# Designing a minibinder for the bacterial UPF0235 protein GJ688_01230

Target sequence: MLWVQEVPGGVRFKIRVQPRASKNEVCGLLDDALKVRLTAPPVDGEANGACQAFFAKTLSLPKSQVRLVAGETSRTKTVEVIGVSKEQILKLFDSKQTSSV

Starting binder sequence: SRLAHEFEQGLYDDDIFGPMSPRDKIRVVEAGASALAGRVTERERRLAVEALLYVERDEEDPGVRAAMLRAAARLLQ

Predicted complex (target, then binder):
């Protein structure tokens, strides 16, 4: 079950990063974290920036509304997104055929 | 080579490598480093070492951590 916490104006959730992938994508769940493949190298600043950019694009939000709040040097990170609901985040691991409408 | 790519990407694979016992993780890491030693390009070596060091940071088992560091050292020789 994905770890998701509501916060004022948004949500926090855990991700698990696979760096140096062929493309950026959500690829399911690992324990309580959303599995995310990123093309970025396993360098903290680059992986963290790629994570922020990926979720901003995926959720159609400004990058300033996505930040890392924990796990800056870990493969398991906590992401905070402002301007989305818990339901919108939960749909990401159902993302294969699910529209977020 | 395909072996080098598969070793690198296998370390990141939380569905296959992640759930292995510490003993099995050590075995895979040691076998992979042995198979690649002397058989990889400079780039392939760097990517394999990069993966070992990155994954090692999250590994909780001290034996597995040590094996990953030894494997990285072996590939750098």
């Amino acid at each position: 079950m994905l770890w998701v916490q509501e916060v004022p104006g948004g949500v926090r959730f855990k991700i698990r990063v696979q760096p140096r992938a062929s493309k950026n994508e959500v690829c399911g769940l690992l324990d309580d974290a959303l599995k995310v493949r990123l093309t970025a190298p396993p360098v903290d600043g680059e992986a963290n920036g790629a994570c922020q950019a990926f979720f901003a694009k995926t959720l159609s939000l400004p990058k300033s509304q996505v930040r890392l709040v924990a796990g800056e040097t870990s493969r398991t990170k906590t992401v905070e997104v402002i301007g989305v609901s818990k339901e919108q985040i939960l749909k990401l691991f159902d993302s294969k055929q699910t529209s977020s409408v | 080579s395909r072996l080098a790519h598969e070793f690198e990407q296998g370390l990141y694979d939380d569905d296959i490598f992640g759930p292995m016992s510490p003993r099995d993780k050590i075995r895979v890491v040691e076998a992979g480093a042995s198979a690649l030693a002397g058989r990889v390009t400079e780039r392939e070596r760097r990517l394999a070492v990069e993966a070992l060091l990155y994954v090692e940071r999250d590994e909780e088992d001290p034996g597995v951590r040590a094996a990953m560091l030894r494997a990285a050292a072996r590939l750098l020789q």

All structures and binding effects described here are computed predictions, and none has been measured.

## R57Y+D58K

Does R57Y+D58K send predicted binding up or down, or leave it flat? Down, far below the parent, meaning the best design so far (here the starting binder).

In the parent's helix 3, Arg57 forms a salt bridge with target Asp44 and hydrogen-bonds to the target's Thr73 backbone. Binder Asp58 pairs with target Arg16 and bonds to the target's Arg75 backbone. The variant cannot be placed reliably, but removing one charge and reversing the other probably spoils this match.

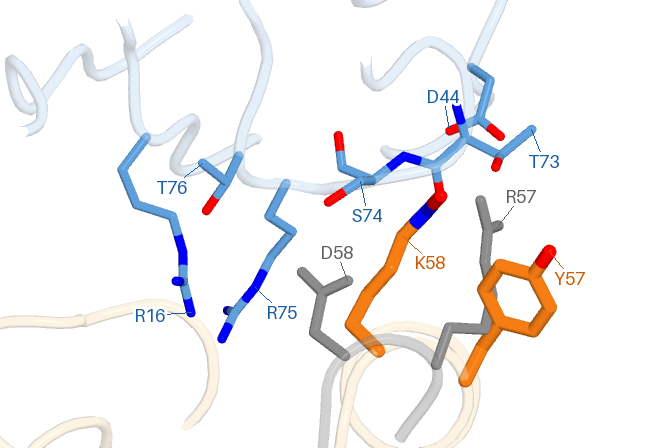
R57Y+D58K near target Arg16, Asp44, Thr73 and Arg75, with old side chains gray, new ones orange and target residues blue. Dashes in these pictures mark polar contacts in a single prediction; the text follows the consensus of the predictions, so the two can differ.

## Q9Y+D14N

Would Q9Y+D14N make the binder better? Probably not; it is predicted to be worse.

Gln9, in binder helix 1, hydrogen-bonds to target Gln18. Asp14, in a binder loop, rests against target Leu30 and forms salt bridges with target Arg16 and Arg75. Asparagine keeps its shape but lacks its charge. With the variant's placement uncertain, either substitution could be responsible.

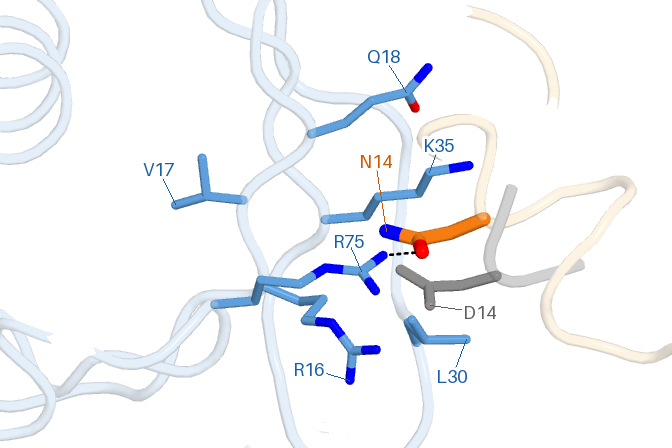
D14N near target Arg16, Leu30 and Arg75.

## D14E+Y54W

Should you prioritize D14E+Y54W when choosing binders to make? There is no particular reason to; predicted binding is about the same, and the parent stays.

Binder Glu14 keeps the salt bridges to target Arg16 and Arg75. In binder helix 3, Trp54 covers target Pro19, Pro42 and Arg75 as tyrosine does, and also reaches Val17 and Ala47. Binder Asp58 gains a salt bridge to target Arg75, while binder Tyr12 loses its backbone hydrogen bond there. Gains and losses may cancel.

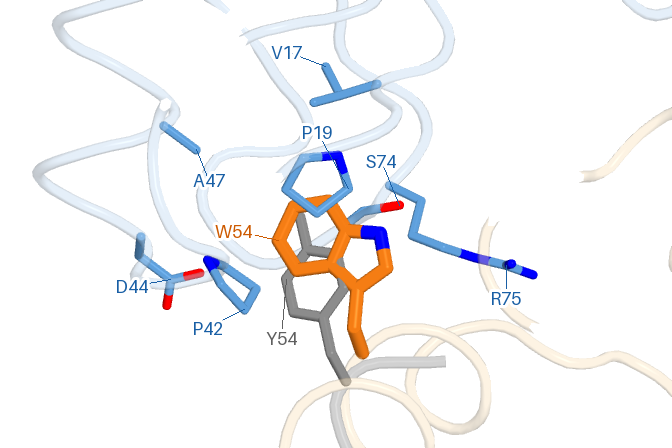
Y54W among target Val17, Pro19, Pro42, Ala47 and Arg75.

## Y12Q+V55E

Is any binding penalty predicted for Y12Q+V55E? Yes, a penalty is expected.

Tyr12, in binder helix 1, lies against target Gln18 and Pro19, while Val55, in helix 3, only grazes target Arg75. Glutamate might seem a natural partner for that arginine, but no dependable model of the complex emerges. Losing the tyrosine ring is one plausible cost.

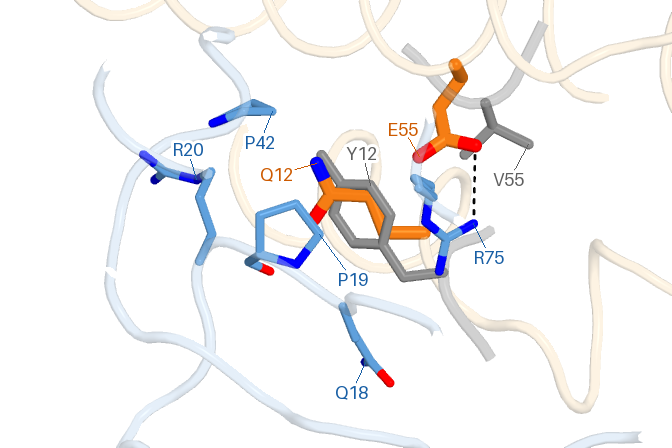
Y12Q+V55E near target Gln18, Pro19 and Arg75.

## L47Y+E50L

Is the L47Y+E50L variant predicted to bind the target more strongly? Yes, far more strongly in the model, and it becomes the parent.

Both positions lie in binder helix 3. Tyr47 leans on target Arg20, as leucine does before it. Binder Glu50 pairs with Arg20 and touches target Pro42, whereas Leu50 meets target Val43. Binder Glu8 takes up a salt bridge with Arg20, and binder Tyr12 settles against target Arg75.

An aromatic ring may suit arginine's flat charged group, and leucine the nonpolar valine, though this variant cannot divide the credit.

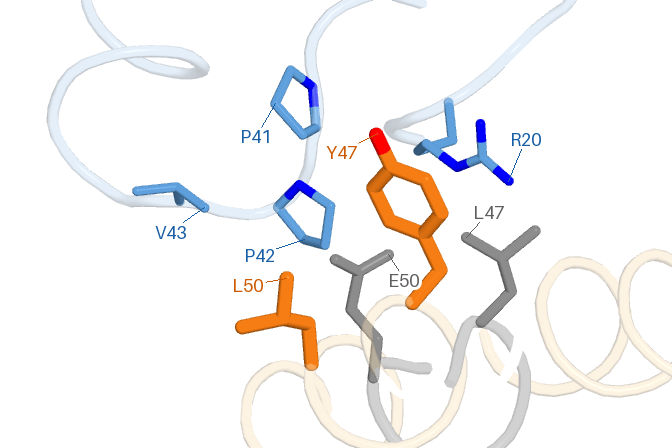
L47Y+E50L beside target Arg20, Pro41, Pro42 and Val43.

## D14Y+Y54M

Up, down or flat: how does D14Y+Y54M affect predicted binding? Down, by a wide margin.

Binder Tyr14 makes no lasting contact, giving up aspartate's salt bridges to target Arg16 and Arg75. Binder Met54 still touches target Pro42 and Arg75 but loses Pro19. The binder shifts: its Asp15 switches from target Lys35 to Arg75, and its Arg57 loses the pairing with target Asp44. The replaced residues probably help hold the binder in position.

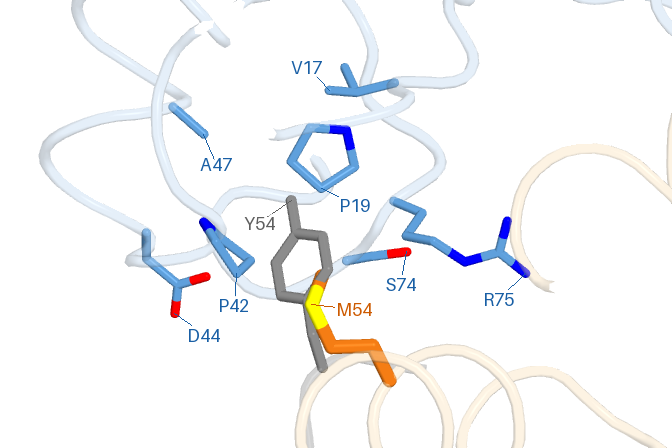
Y54M near target Pro19, Pro42 and Arg75.

## D14A+A51G

Would D14A+A51G improve the binder? Probably not; modelled binding is weaker.

Binder Ala14 still touches target Leu30 but cannot pair with Arg16 or Arg75, and binder Asp58 moves its salt bridge from target Arg16 to Arg75. Binder position 51 just brushes target Pro42 either way. The lost charge is a likely cause, although glycine may also loosen helix 3.

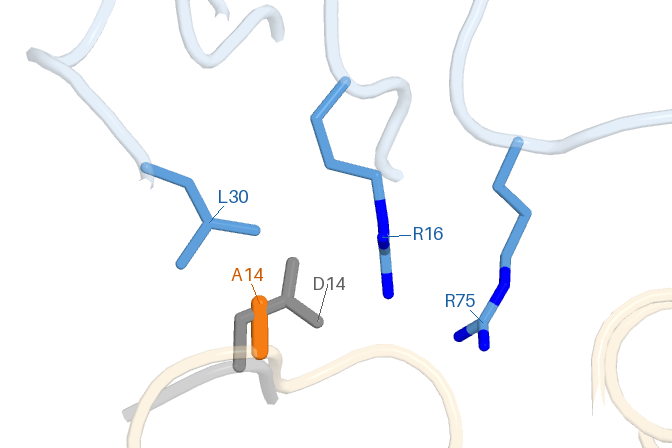
D14A beside target Arg16, Leu30 and Arg75.

## Y47L+M68L

Does Y47L+M68L deserve priority among binders to make? No, deprioritize it; predicted binding falls sharply.

Binder Leu47 still contacts target Arg20, and position 68, in binder helix 4, has no stable contact before or after. Binder Tyr12 stops packing against target Arg75 as Asp58 starts to. The contacts explain little, but the result suggests that the ring at 47 matters. An effect of Leu68 on the fold remains possible.

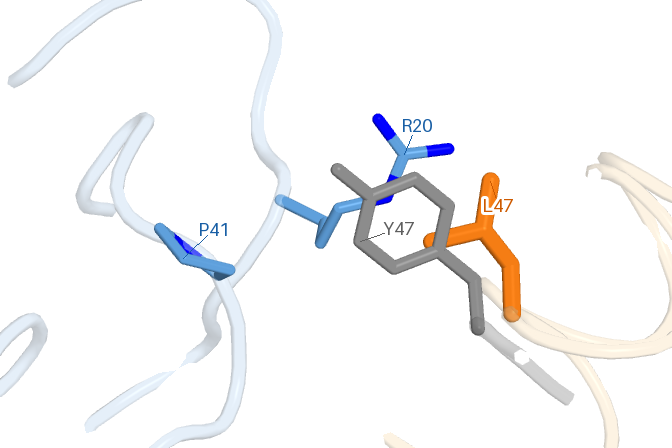
Y47L beside target Arg20 and Pro41.

## H5Y+R45Q

Is any binding penalty expected from H5Y+R45Q? None; the prediction is a bonus, and this variant becomes the parent.

In binder helix 1, His5 has no consistent partner, whereas Tyr5 hydrogen-bonds to the backbone of target Arg20. Position 45, in binder helix 3, makes no lasting contact with either side chain. Tyrosine's longer reach is a plausible explanation, but shedding a positive charge could also help against this arginine-rich site.

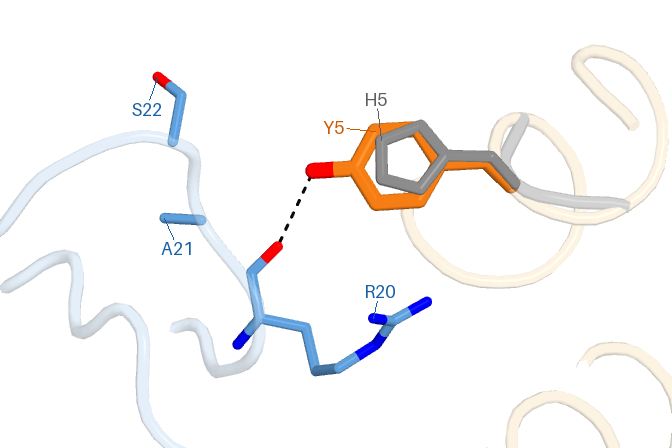
H5Y near target Arg20, Ala21 and Ser22.

## L50A+D58S

Is L50A+D58S predicted to strengthen binding? No, it appears to bind far more weakly in the model.

In this parent, Asp58 pairs with target Arg16 and hydrogen-bonds to target Ser74 and the Arg75 backbone. Serine keeps only the backbone bond. Binder Leu50 lightly touches target Pro42 and Val43, while alanine brushes only Pro42. Lost charge and reduced nonpolar bulk may both contribute.

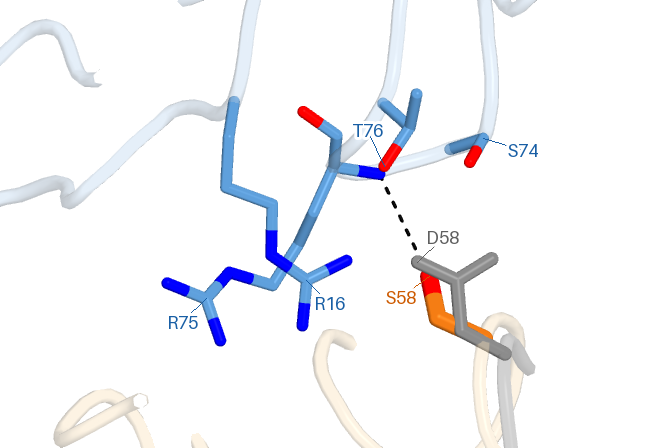
D58S near target Arg16, Ser74 and Arg75.

## L50K+D58R

With L50K+D58R, is predicted binding up, down or flat? Down, steeply.

The variant has no trustworthy placement, so its contacts are unknown. Judging from the parent, binder Arg58 would face target Arg16, turning attraction into repulsion, while binder Lys50 would bring a charge beside the target's nonpolar Pro42 and Val43.

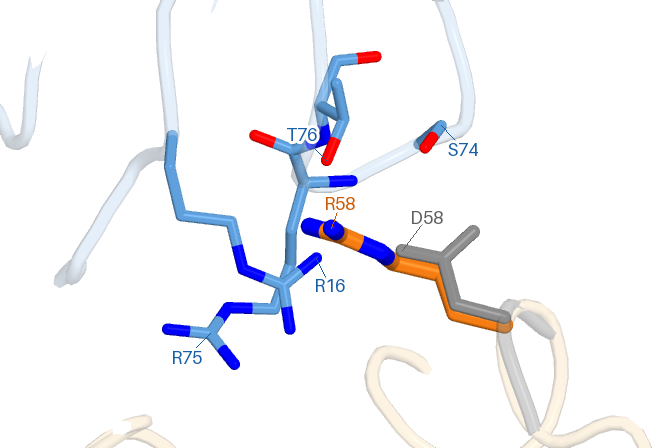
D58R, with the variant laid onto the parent's pose, near target Arg16, Ser74 and Arg75.

## D15E+Y47N

Would D15E+Y47N give a better binder? Probably not; the prediction is far worse.

In the binder's loop, Glu15 preserves aspartate's salt bridge to target Lys35. Binder Asn47 still touches target Arg20, but offers no ring. Binder Gln9 also loses a hydrogen bond to the target's Pro19 backbone. Since the Lys35 pairing survives, removing Tyr47 seems the likelier cause.

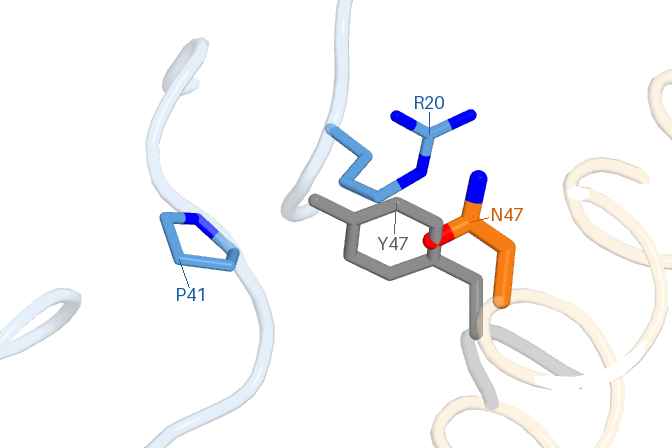
Y47N beside target Arg20 and Pro41.

## L50I+D58A

Should you prioritize making L50I+D58A? No; computed binding falls.

Binder Ala58 gives up aspartate's hold on target Arg16, Ser74 and Arg75, and binder Ile50 skims Pro42 without reaching Val43 on the target. Binder Tyr54 also parts from target Pro19, and binder Arg57 loses its salt bridge to target Asp44. Asp58 may therefore help seat its neighbours in helix 3.

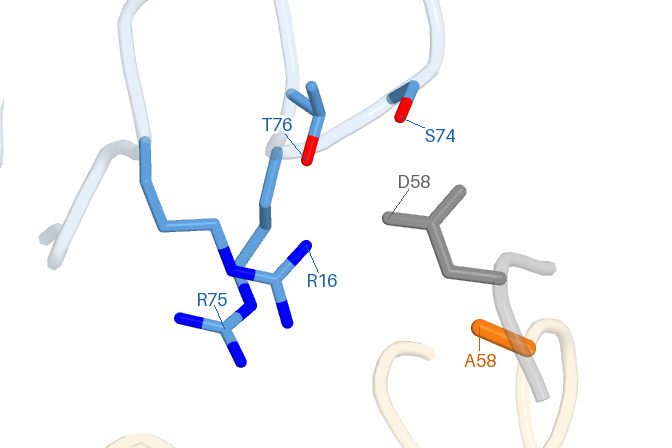
D58A near target Arg16, Ser74 and Arg75.

## E8D+Y47L

Does E8D+Y47L carry any predicted binding penalty? Yes, a large one.

In binder helix 1, the shorter Asp8 keeps the salt bridge to target Arg20 but no longer lies against it. Binder Leu47 stays in contact with that arginine. Neither substitution is isolated, but Tyr47 has now been removed alongside different partners, always at a large cost, which points to the ring's importance.

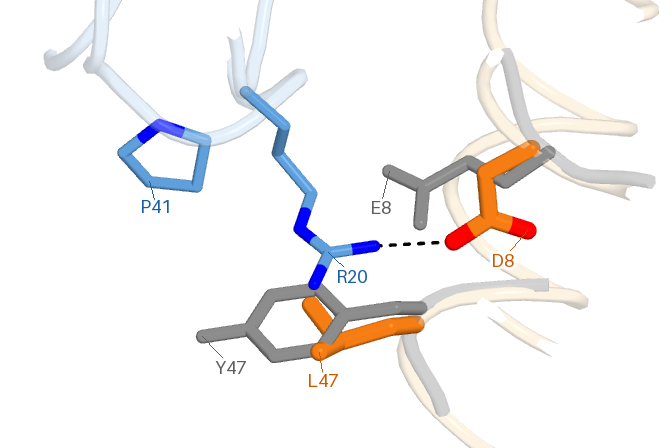
E8D+Y47L near target Arg20 and Pro41.

## Y12I+D58Q

Is the Y12I+D58Q variant expected to bind more strongly? No, it is predicted to bind much more weakly.

The parent's Tyr12 spans target Gln18, Pro19 and Arg75, and its Asp58 pairs with target Arg16. Isoleucine offers less surface, and glutamine has no charge. Both sets of contacts may suffer, though the variant's position is too uncertain to tell.

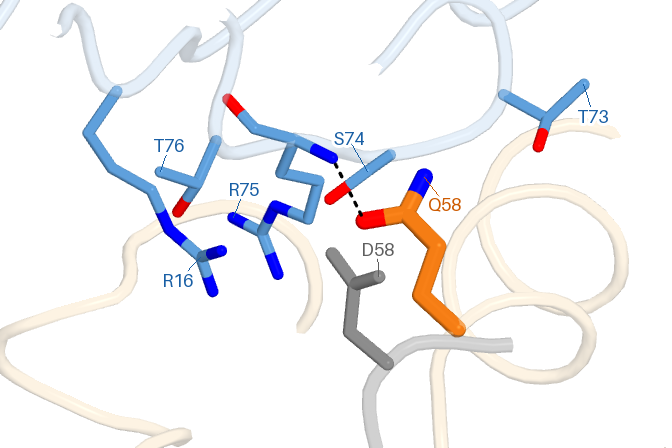
D58Q near target Arg16, Ser74 and Arg75.

## E8D+A51V

Up, down or flat: where does E8D+A51V take modelled binding? Far down.

The parent's Glu8 lies along target Arg20 and pairs with it, while its Ala51 sits at the edge of target Pro42. No reliable arrangement emerges for the variant. The shorter acid may fit Arg20 less well, and branched valine may crowd Pro42 or destabilize the binder's helix.

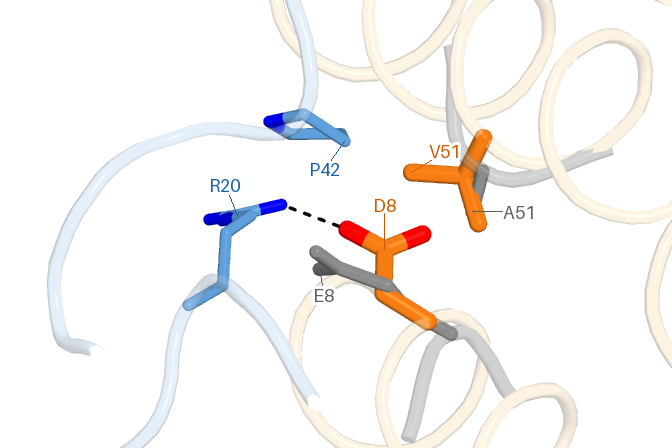
E8D+A51V near target Arg20 and Pro42.

## Y12L+D14Y

Would Y12L+D14Y make the binder better? Probably not; it looks far worse in the prediction.

Binder Leu12 keeps target Pro19 but exchanges Gln18 and Arg75 for Arg20. Binder Tyr14 spreads over target Arg16, Val17, Gln18, Leu30 and Arg75 and bonds to the Val17 backbone. However, aspartate's salt bridges disappear, as do hydrogen bonds from binder Tyr5 and Gln9. Broader packing apparently cannot make up for these losses.

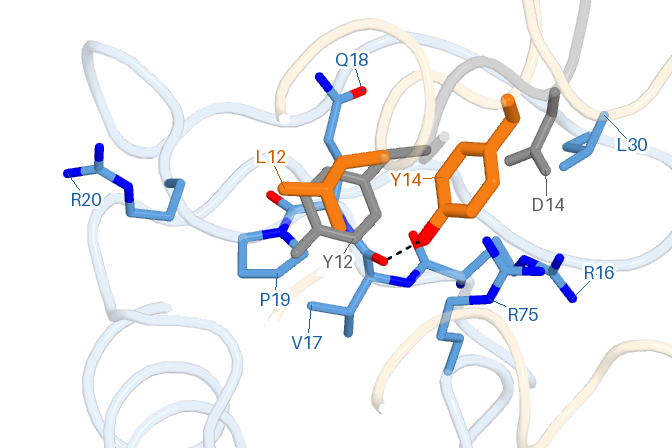
Y12L+D14Y among target Arg16, Val17, Gln18, Pro19, Arg20 and Arg75.

## H5Y+R45Q+L47Y+E50L

The best design overall carries L47Y+E50L and H5Y+R45Q. It is predicted to bind far better than the starting binder, and its interface is modelled with confidence.

Final binder sequence: SRLAYEFEQGLYDDDIFGPMSPRDKIRVVEAGASALAGRVTEREQRYAVLALLYVERDEEDPGVRAAMLRAAARLLQ

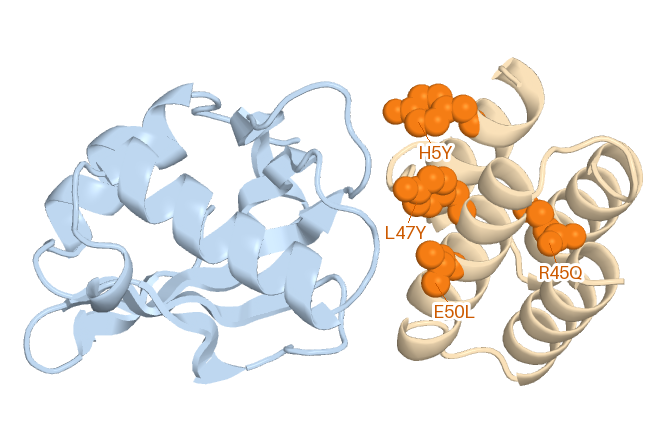
The whole final complex, with the target pale blue, the binder pale orange and side chains that differ from the start as orange spheres.

## What this target wants from a binder

Because the substitutions come in pairs, preferences at single positions are inferences. The predictions favor acids at binder positions 14 and 58, facing target Arg16 and Arg75: aspartate at 58, and aspartate or apparently glutamate at 14. Binder Asp15 and Arg57 extend the charge match to target Lys35 and Asp44, respectively.

Around target Arg20, the predictions favor the binder's Tyr47 for packing, Glu8 for a salt bridge, and Tyr5 and Gln9 for hydrogen bonds to the backbone. They also favor aromatic rings over target Pro19 and Arg75: tyrosine at binder position 12, and tyrosine or perhaps tryptophan at 54. Binder Leu50 and Ala51 appear to suit the nonpolar edge around target Pro42.

The changes to avoid, on these predictions, are neutralizing binder position 14 or 58, putting a positive charge at 58, removing the rings at 12, 47 or 54, and probably shortening Glu8. Added contact alone does not ensure better predicted binding, especially when it replaces a salt bridge to target Arg16 or Arg75.